Redesigning a nanobody against a DUF86 protein

The surface this nanobody covers is mostly helical, a mix of greasy and charged side chains on a DUF86 domain-containing protein from Methanomicrobiales. All structures and binding effects described here come from prediction, not measurement.

Target sequence: MSEKRDLRIFLTDILNATDKIIRYNQEKDSSQNVSTDKDLEAIIYNLLVLGEATRSIPEDFREEHPEIPWKRMVGMRDKLIHQYWGMQQVTIWNTITRDIPDLREKIRKIIDNYSDRE

Starting nanobody: QVQLVESGGGLVQPGGSLRLSCAASGFTFSENAMNWYRQVPGQGLEWVTSIADNGRIYYADSVKGRFTVSRDNPKSTVSLQMNSLKPEDTGVYYCMAINSLFFGEEHWGQGTQVTVSS

Predicted structure:
Amino acid sequence: MSEKRDLRIFLTDILNATDKIIRYNQEKDSSQNVSTDKDLEAIIYNLLVLGEATRSIPEDFREEHPEIPWKRMVGMRDKLIHQYWGMQQVTIWNTITRDIPDLREKIRKIIDNYSDRE
Amino acid sequence: QVQLVESGGGLVQPGGSLRLSCAASGFTFSENAMNWYRQVPGQGLEWVTSIADNGRIYYADSVKGRFTVSRDNPKSTVSLQMNSLKPEDTGVYYCMAINSLFFGEEHWGQGTQVTVSS
């Protein structure tokens, strides 16, 4: 029971992080791909929250859901923060606008199905 | 089926210039950020420059003011004009395409050698 509840918590953390990223992106100036420094920091923080929550998802569960890019979500932390700032800037916009909404819907479906199964 | 082919490398004296080109096929070029990396002898892979699908450009501090990246979407090419070359610019230069961090794929070229030496 606690393992099942813990998994739901981590999946919900991922879902909530995607919701925040989508909301913050909707509030920025469309003339820039990434808005003010505060907005970018908030988006990056929630990407880090998403990555940390992903580390807590059991490998067995990850293997059941190959539609989720688990390895890239876990590894994204290092790419965003420490080694590839320029690459981050050119890809973070596409990630926010293309990947995050898709990830949100996939995670939401997983949460819904998980509750139904057990 | 995805292919990135770099060309334009060679031997050049310090202070000289080279123009690298990367020809892409097998994917939607206009939807990808394009990147140049270099493998410097005795060091790891180093990011050089990136150009977003919307044309926004970023440079590593070590090349800013000397290198210029550009893209030609109709021809599916990205180019790197390298001026005022220094011995520390020596390395294998790789072209890399990426759409987004989670669901996008990284596509790498085979590399082209640039040697700056007397």

Numbering runs sequentially along each chain, with no antibody scheme. Substitutions are always in the binder, and each mutant is built from and compared with the reference, the best design so far.

What would you expect from tyrosine in place of Arg56, isoleucine for Ser100, asparagine for Gly104 and proline for Glu105? In the CDR3 loop, Ser100 hydrogen-bonds to the target's Asp99 and Gly104's backbone to its Arg72; the other two only graze the target. Expect much weaker predicted binding, with no reliable pose. Isoleucine cannot replace serine's hydroxyl, which may contribute.

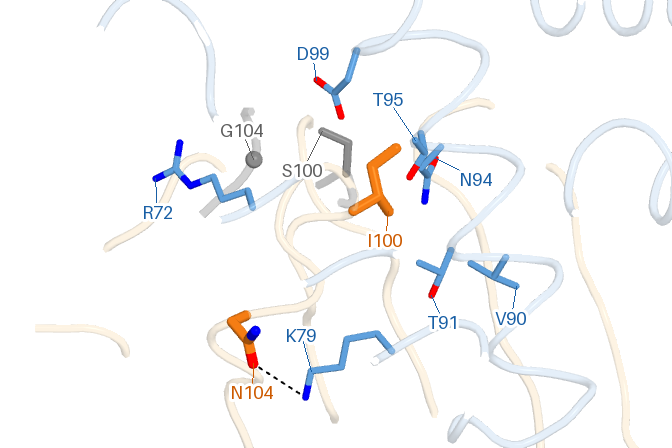
Isoleucine at 100 and asparagine at 104 near target Arg72 and Asp99, with old side chains gray, new ones orange and target residues blue. In every panel, a dashed line is a polar contact in that particular model; only those that persist from model to model count as bonds in the text.

Would arginine in place of Glu31, aspartate for Asn54, isoleucine for Leu101 and leucine for Phe102 strengthen the predicted grip? Glu31's backbone bonds to the target's Arg98, and Asn54 is peripheral. Leu101 rests on the target's Met87, Thr91 and Thr95, while Phe102 reaches deep toward its Leu47, Leu50 and Leu103. Yes, predicted binding strengthens, and this becomes the reference. Ile101 now meets the target's Met76, and Leu102 sits more shallowly against its Arg72, Met73 and Met76, both keeping their backbone hydrogen bonds. With a smaller footprint at 102 and Arg31 near a like charge, the gain has no obvious explanation.

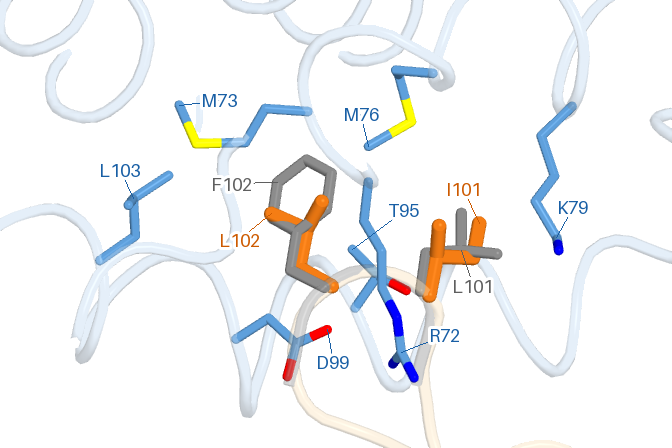
Leucine at 102 and isoleucine at 101 with target Met73, Met76 and Thr95.

After isoleucine in place of Arg31, serine for Asp53, alanine for Ser100 and phenylalanine for Leu102, how well is the nanobody predicted to bind? Arg31 and Asp53 engage the target's Arg98, Ser100 its Asp99, and Leu102 its methionines. Probably far less well, and its placement is uncertain. The starting design accommodates Phe102, so suspicion falls more on the lost salt bridge at 53 and hydroxyl at 100.

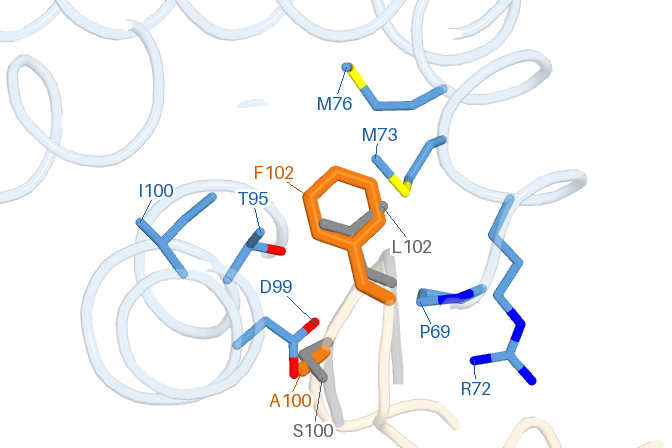
Phenylalanine at 102 and alanine at 100 with target Met73, Met76 and Asp99.

Is a mutant with glutamine in place of Ser100 and valines for Ile101, Leu102 and Glu106 predicted to bind better? The first three line the target's Asp99, Thr95 and Met76, and Glu106 pairs with its Lys79. No, it is predicted far worse, without a dependable pose. Removing a salt bridge while altering Ser100 may be too much.

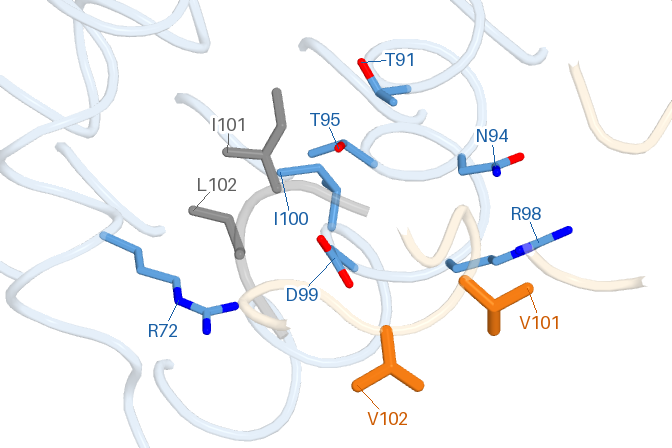
Valines at 101 and 102, laid onto the earlier pose, near target Arg72, Thr95 and Asp99.

Up, down or flat: binding with leucine in place of Tyr58, proline for Ile98, aspartate for Ser100 and lysine for Glu105? Tyr58 and Ile98 lean on the target's Val90 and Thr91, Ser100 bonds to its Asp99, and Glu105 brushes its Arg72. Sharply down in the prediction, with no settled pose. Both new charges could face like charges, a plausible source of repulsion.

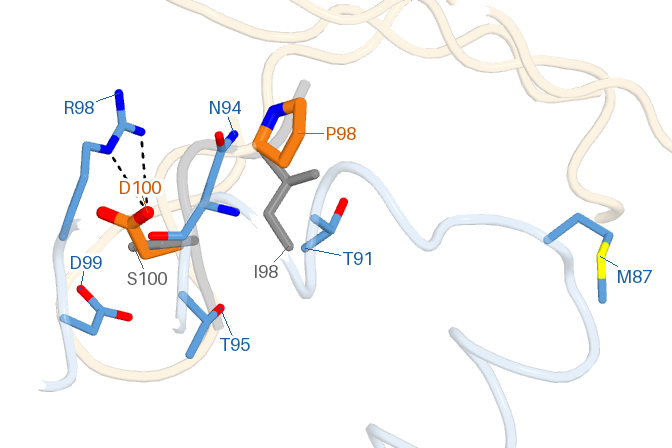
Aspartate at 100 and proline at 98 near target Thr91 and Asp99.

Would one anticipate weaker predicted binding with phenylalanine in place of both Tyr58 and Asn99, asparagine for Ser100 and threonine for Ile101? These contact the target's Val90, Arg98, Asp99 and Met76, respectively. Yes, predicted binding is much weaker, and the geometry is doubtful. A greasy ring at a polar contact and a hydroxyl at a greasy one may both be mismatched.

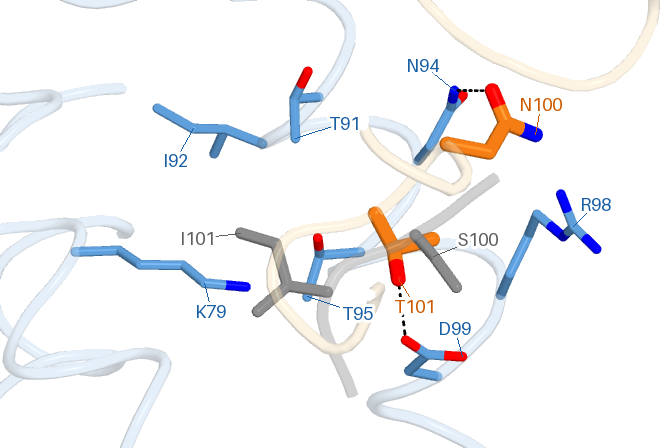
Threonine at 101 and asparagine at 100 near target Thr95 and Asp99.

What should you expect from asparagine in place of Ile98, arginine for Ser100, tyrosine for Phe103 and tryptophan for Gly104? Ile98 touches the target's Thr91, Ser100 its Asp99 and Gly104 its Arg72, while Phe103 lies against its Pro69, Leu103 and Lys106. Expect a large loss of computed binding and no trustworthy pose. Arginine could in principle pair with the target's Asp99, but the added bulk may crowd the loop.

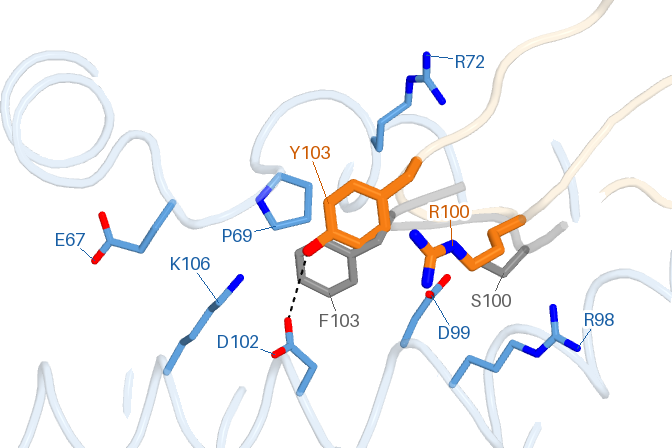
Tyrosine at 103 and arginine at 100 near target Pro69, Asp99 and Lys106.

Would valine in place of Ala33, glutamate for Ile98 and leucines for Ile101 and Gly104 tighten the modelled hold? The originals meet the target's Val90, Thr91, Met76 and Arg72, in that order. No, the predicted hold weakens greatly, and no clear pose emerges. Leu101 fits the starting design, so crowding at 33 or 104, or charge at 98, seems likelier to blame.

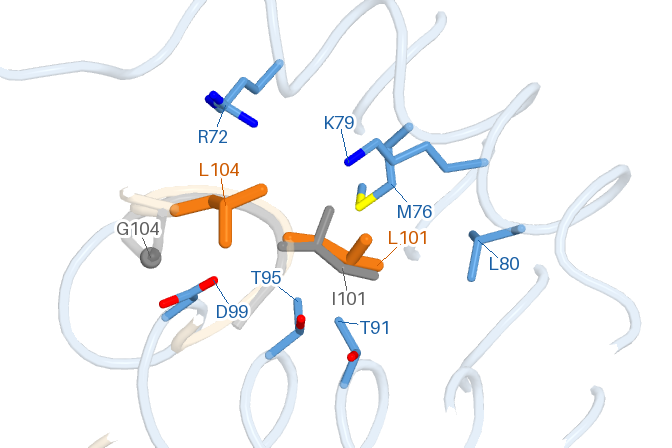
Leucines at 101 and 104 near target Arg72, Met76 and Thr95.

How well is it expected to bind with arginine in place of Asn99 and leucine for Phe103? Asn99 hydrogen-bonds to the target's Arg98, and Phe103 covers the patch by its Pro69. Probably much less well, with the pose unresolved. Arginine would confront another arginine, and leucine offers less surface than the ring.

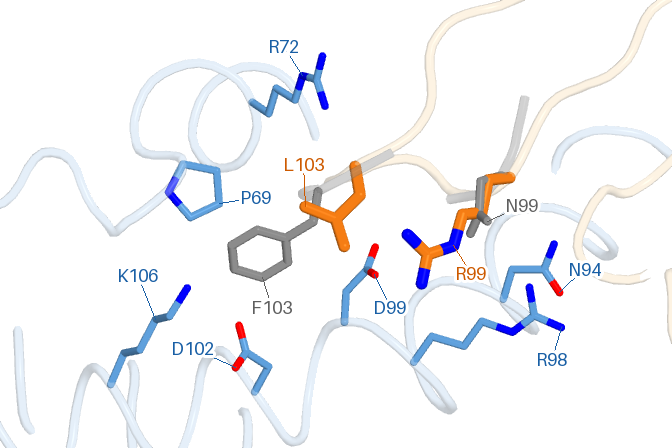
Leucine at 103 and arginine at 99 near target Pro69 and Arg98.

Does glutamine in place of Asn32, with glutamate for Asn99, give a better predicted binder? Asn32 has no lasting contact, while Asn99 bonds to the target's Arg98 and, through its backbone, Asn94. Yes, it is predicted better and becomes the reference. Glu99 forms a salt bridge with that arginine, and Asp53 regains a hydrogen bond to the target's Asn94. Gln32 still makes no steady contact, so charge pairing is the likelier cause, though it is not tested alone.

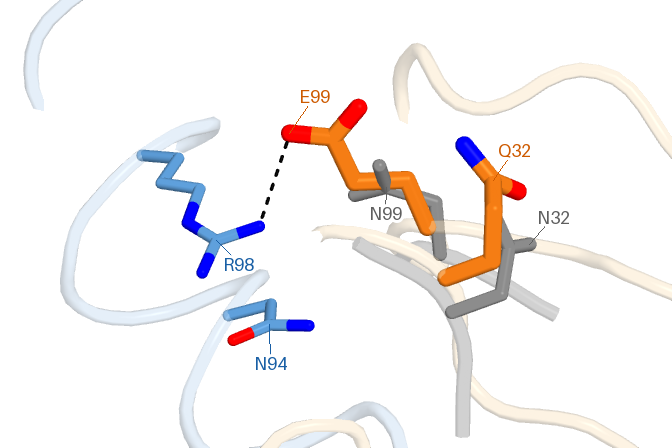
Glutamate at 99 and glutamine at 32 with target Asn94 and Arg98.

Up, down or flat with leucines in place of Asn35 and Asp53, and arginines for Leu102 and Phe103? Asn35 skims the target's Met87 and Val90, Asp53 bonds to its Asn94 and Arg98, and the other two cover greasy surface around its Met73 and Pro69. Predicted binding goes far down, with no credible pose. Positive charges probably suit this patch poorly, especially beside the target's Arg72.

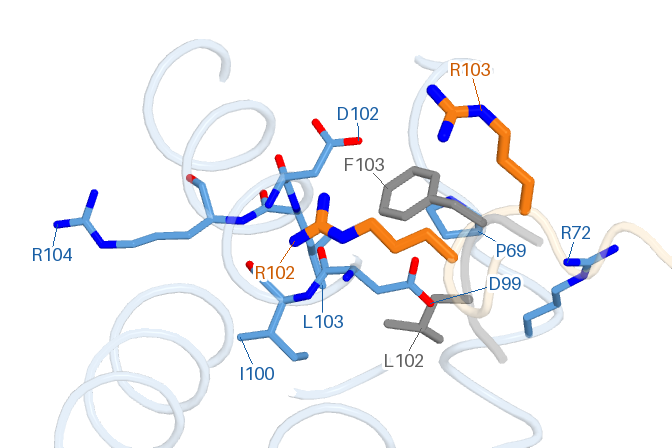
Arginines at 102 and 103, laid onto the earlier pose, near target Pro69, Arg72 and Asp99.

Would one anticipate weaker computed binding with histidine in place of Asp53 and tyrosine for Phe103? Asp53 holds its salt bridge to the target's Arg98, and Phe103 nestles by its Pro69 and Leu103. Yes, a steep drop is predicted, and the pose is uncertain. Histidine gives up the negative charge, and tyrosine's hydroxyl may not fit with the loop arranged this way.

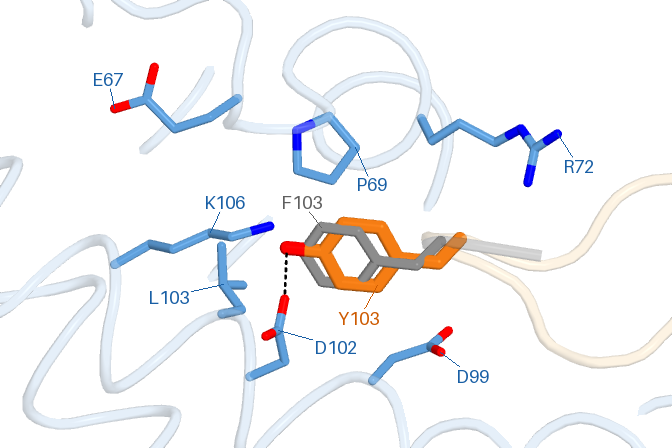
Tyrosine at 103 near target Pro69, Asp102 and Lys106.

What would you expect from histidine in place of Asp53 and tyrosine for Phe103 again, now with valine for Leu102 and proline for Gly104? Leu102 touches the target's Met73 and Met76, and Gly104's backbone bonds to its Arg72. Expect stronger predicted binding, and this mutant becomes the reference. The pose shifts: His53 lies against the target's Asn94 and Arg98 and hydrogen-bonds to its Thr97, while Asp54 bonds to its Trp93. Val102 stays by the target's Met73, Tyr103 moves onto its Arg72, and Pro104 meets its Lys79. Glu99 no longer bridges to the target's Arg98.

Compared with the previous mutant, valine, proline or both must make the difference. Proline restricts the backbone and may favor a loop shape that accommodates the tyrosine and histidine.

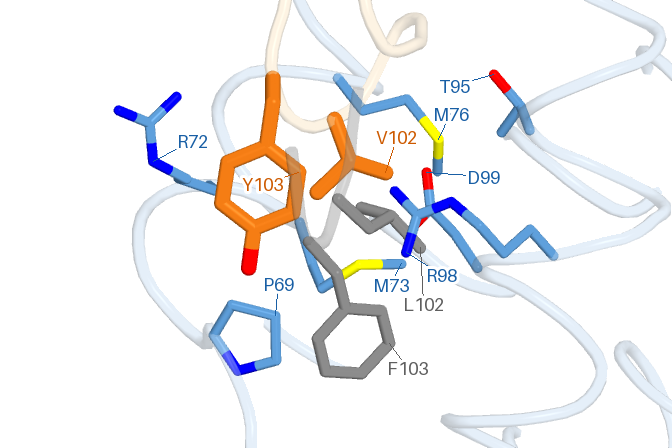
Valine at 102 and tyrosine at 103 with target Arg72, Met73 and Asp99.

Would threonine in place of Tyr58 and glutamine for Ile101 strengthen the predicted grip? Tyr58 covers the target's Gln89 and Val90, and Ile101 now sits among its Met76, Leu80, Met87 and Ile92. No, the modelled grip is much weaker. Gln101 gains a hydrogen bond to the target's Thr91 but leaves its Leu80 and Met87, and Thr58 loses its contact with the target's Gln89. The new bond apparently cannot repay the lost packing.

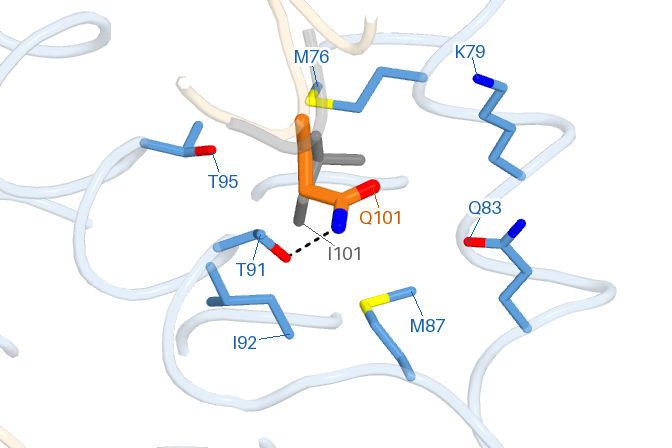
Glutamine at 101 with target Met76, Met87 and Thr91.

After threonine in place of Arg31, lysine for Tyr58, glutamine for Ser100 and leucine for Ile101, how well is it predicted to bind? These touch the target's Arg98, Val90, Asp99 and Leu80, respectively. Probably far less well, with no convincing placement. Losing Tyr58's ring or Ser100's compact hydroxyl could matter, but the effects cannot be separated.

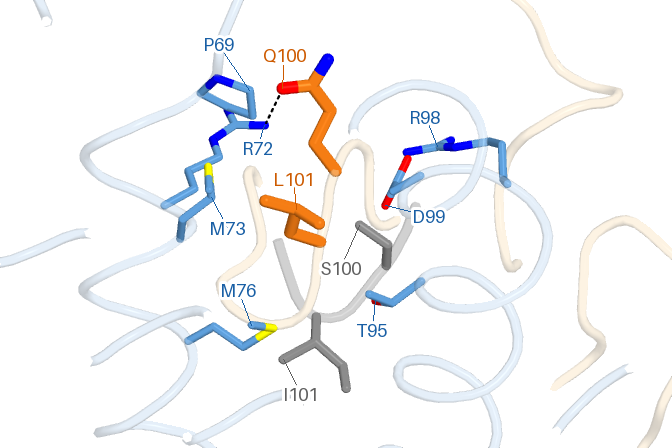
Leucine at 101 and glutamine at 100 near target Met76, Thr95 and Asp99.

Is a mutant with glutamate in place of Arg31, aspartate for His53, asparagine for Glu99 and leucine for Ile101 predicted to bind better? The first three make backbone bonds to the target's Asn94, and Ile101 to its Thr95. No, it is predicted much worse, and the pose is unreliable. All four restore starting residues, suggesting that what suits one pose need not suit another.

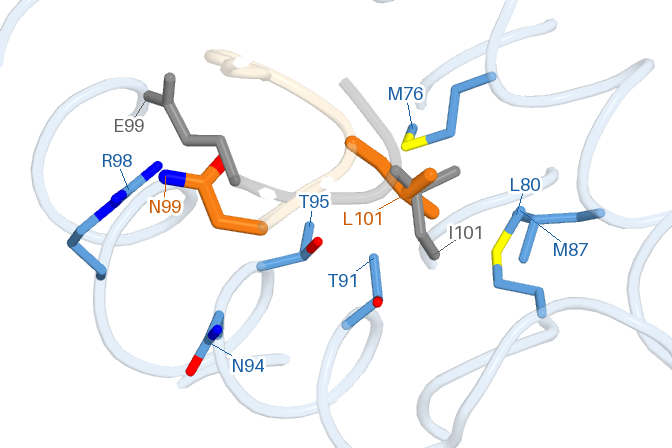
Leucine at 101 and asparagine at 99 near target Met76, Asn94 and Arg98.

Up, down or flat with lysines in place of Arg31 and Arg56, glycine for Ile51 and glutamine for Ile101? Arg31 lies along the target's Arg98, and Arg56 pairs with its Asp29 and rests on its Trp93. Ile51 grazes the target's Val90, while Ile101 occupies the greasy patch. Far down, by prediction, with no firm pose. The lysines preserve charge, but glutamine again puts a polar group in hydrophobic surroundings, and glycine may loosen CDR2.

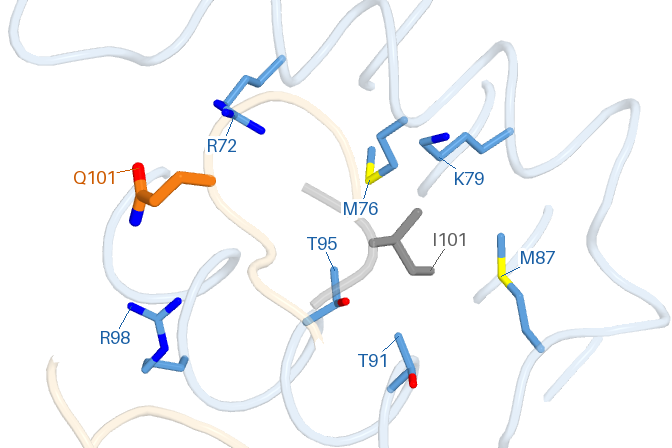
Glutamine at 101, laid onto the earlier pose, near target Met76, Met87 and Thr95.

Would one anticipate weaker modelled binding with leucine in place of Ile51, glycine for His53, methionine for Arg56 and valine for Ile101? Ile51 is marginal, His53 bonds to the target's Thr97, Arg56 pairs with its Asp29, and Ile101 reaches its Met87. Yes, predicted binding is far weaker. Those three contacts disappear, although Met56 stays on the target's Trp93 and Val101 keeps much of the packing. The combined losses plausibly explain the drop.

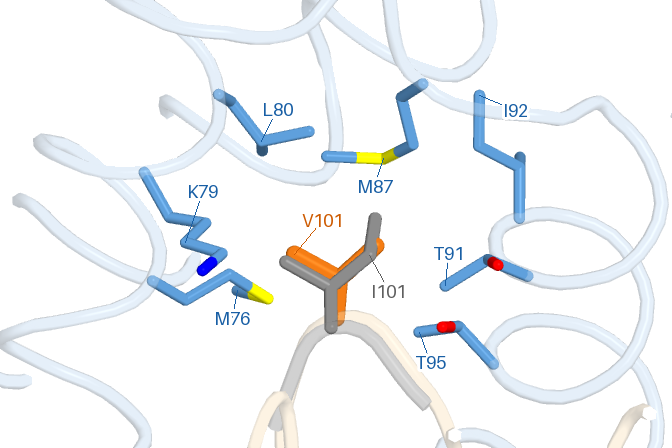
Valine at 101 with target Met76, Leu80 and Met87.

What would you expect from valines in place of Ala52 and Ile98? Ala52 only skirts the target's Val90, Trp93 and Asn94, and Ile98 its Thr91 and Asn94. Expect much weaker computed binding. Both valines remain marginal, yet His53 loses its backbone bond to the target's Asn94, Asp54 its bond to Trp93, and Trp47 its contact with Gln88. The larger side chain at 52 may nudge CDR2 out of position.

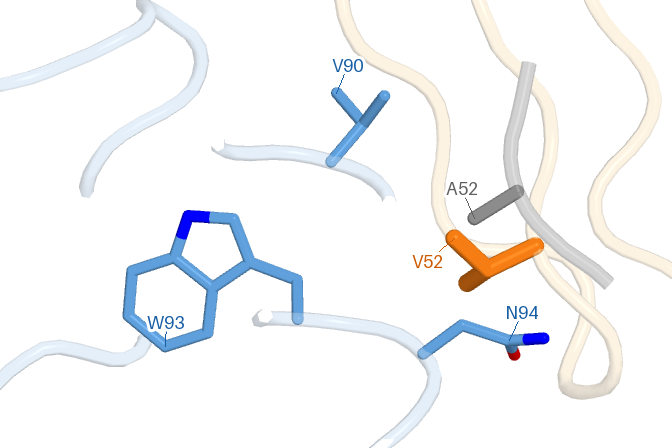
Valine at 52 near target Val90, Trp93 and Asn94.

The best design is therefore the one that introduces Pro104, with a confidently modelled interface and far better predicted binding than the start. It carries forward Arg31, Gln32, His53, Asp54, Glu99, Ile101, Val102, Tyr103 and Pro104.

Final nanobody: QVQLVESGGGLVQPGGSLRLSCAASGFTFSRQAMNWYRQVPGQGLEWVTSIAHDGRIYYADSVKGRFTVSRDNPKSTVSLQMNSLKPEDTGVYYCMAIESIVYPEEHWGQGTQVTVSS

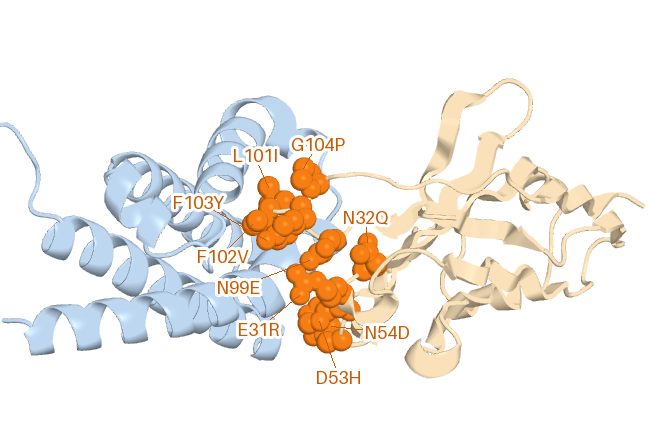
The final complex, with the target pale blue, the binder pale orange and side chains that differ from the start as orange spheres.

The predictions favor a CDR3 that combines backbone hydrogen bonds to the target's Asn94, Thr95 and Arg72 with compact side chains. They favor serine at 100 facing the target's Asp99, isoleucine at 101 among its Met76, Leu80, Met87 and Ile92, and a modest hydrophobic residue at 102 by its Met73. Every mutant replacing Ser100 fares badly, though always with other substitutions. Histidine at 53 and tyrosine at 103 are favored in the company of Val102 and Pro104.

In and around CDR2, the favored arrangement has Tyr58 over the target's Gln89 and Val90, Asp54 and Arg56 at its Trp93 and Asp29, and probably a small residue at 52. The predictions argue against polar side chains at 101, positive charges at 99, 102 and 103, and assuming that a residue keeps its value once the pose shifts.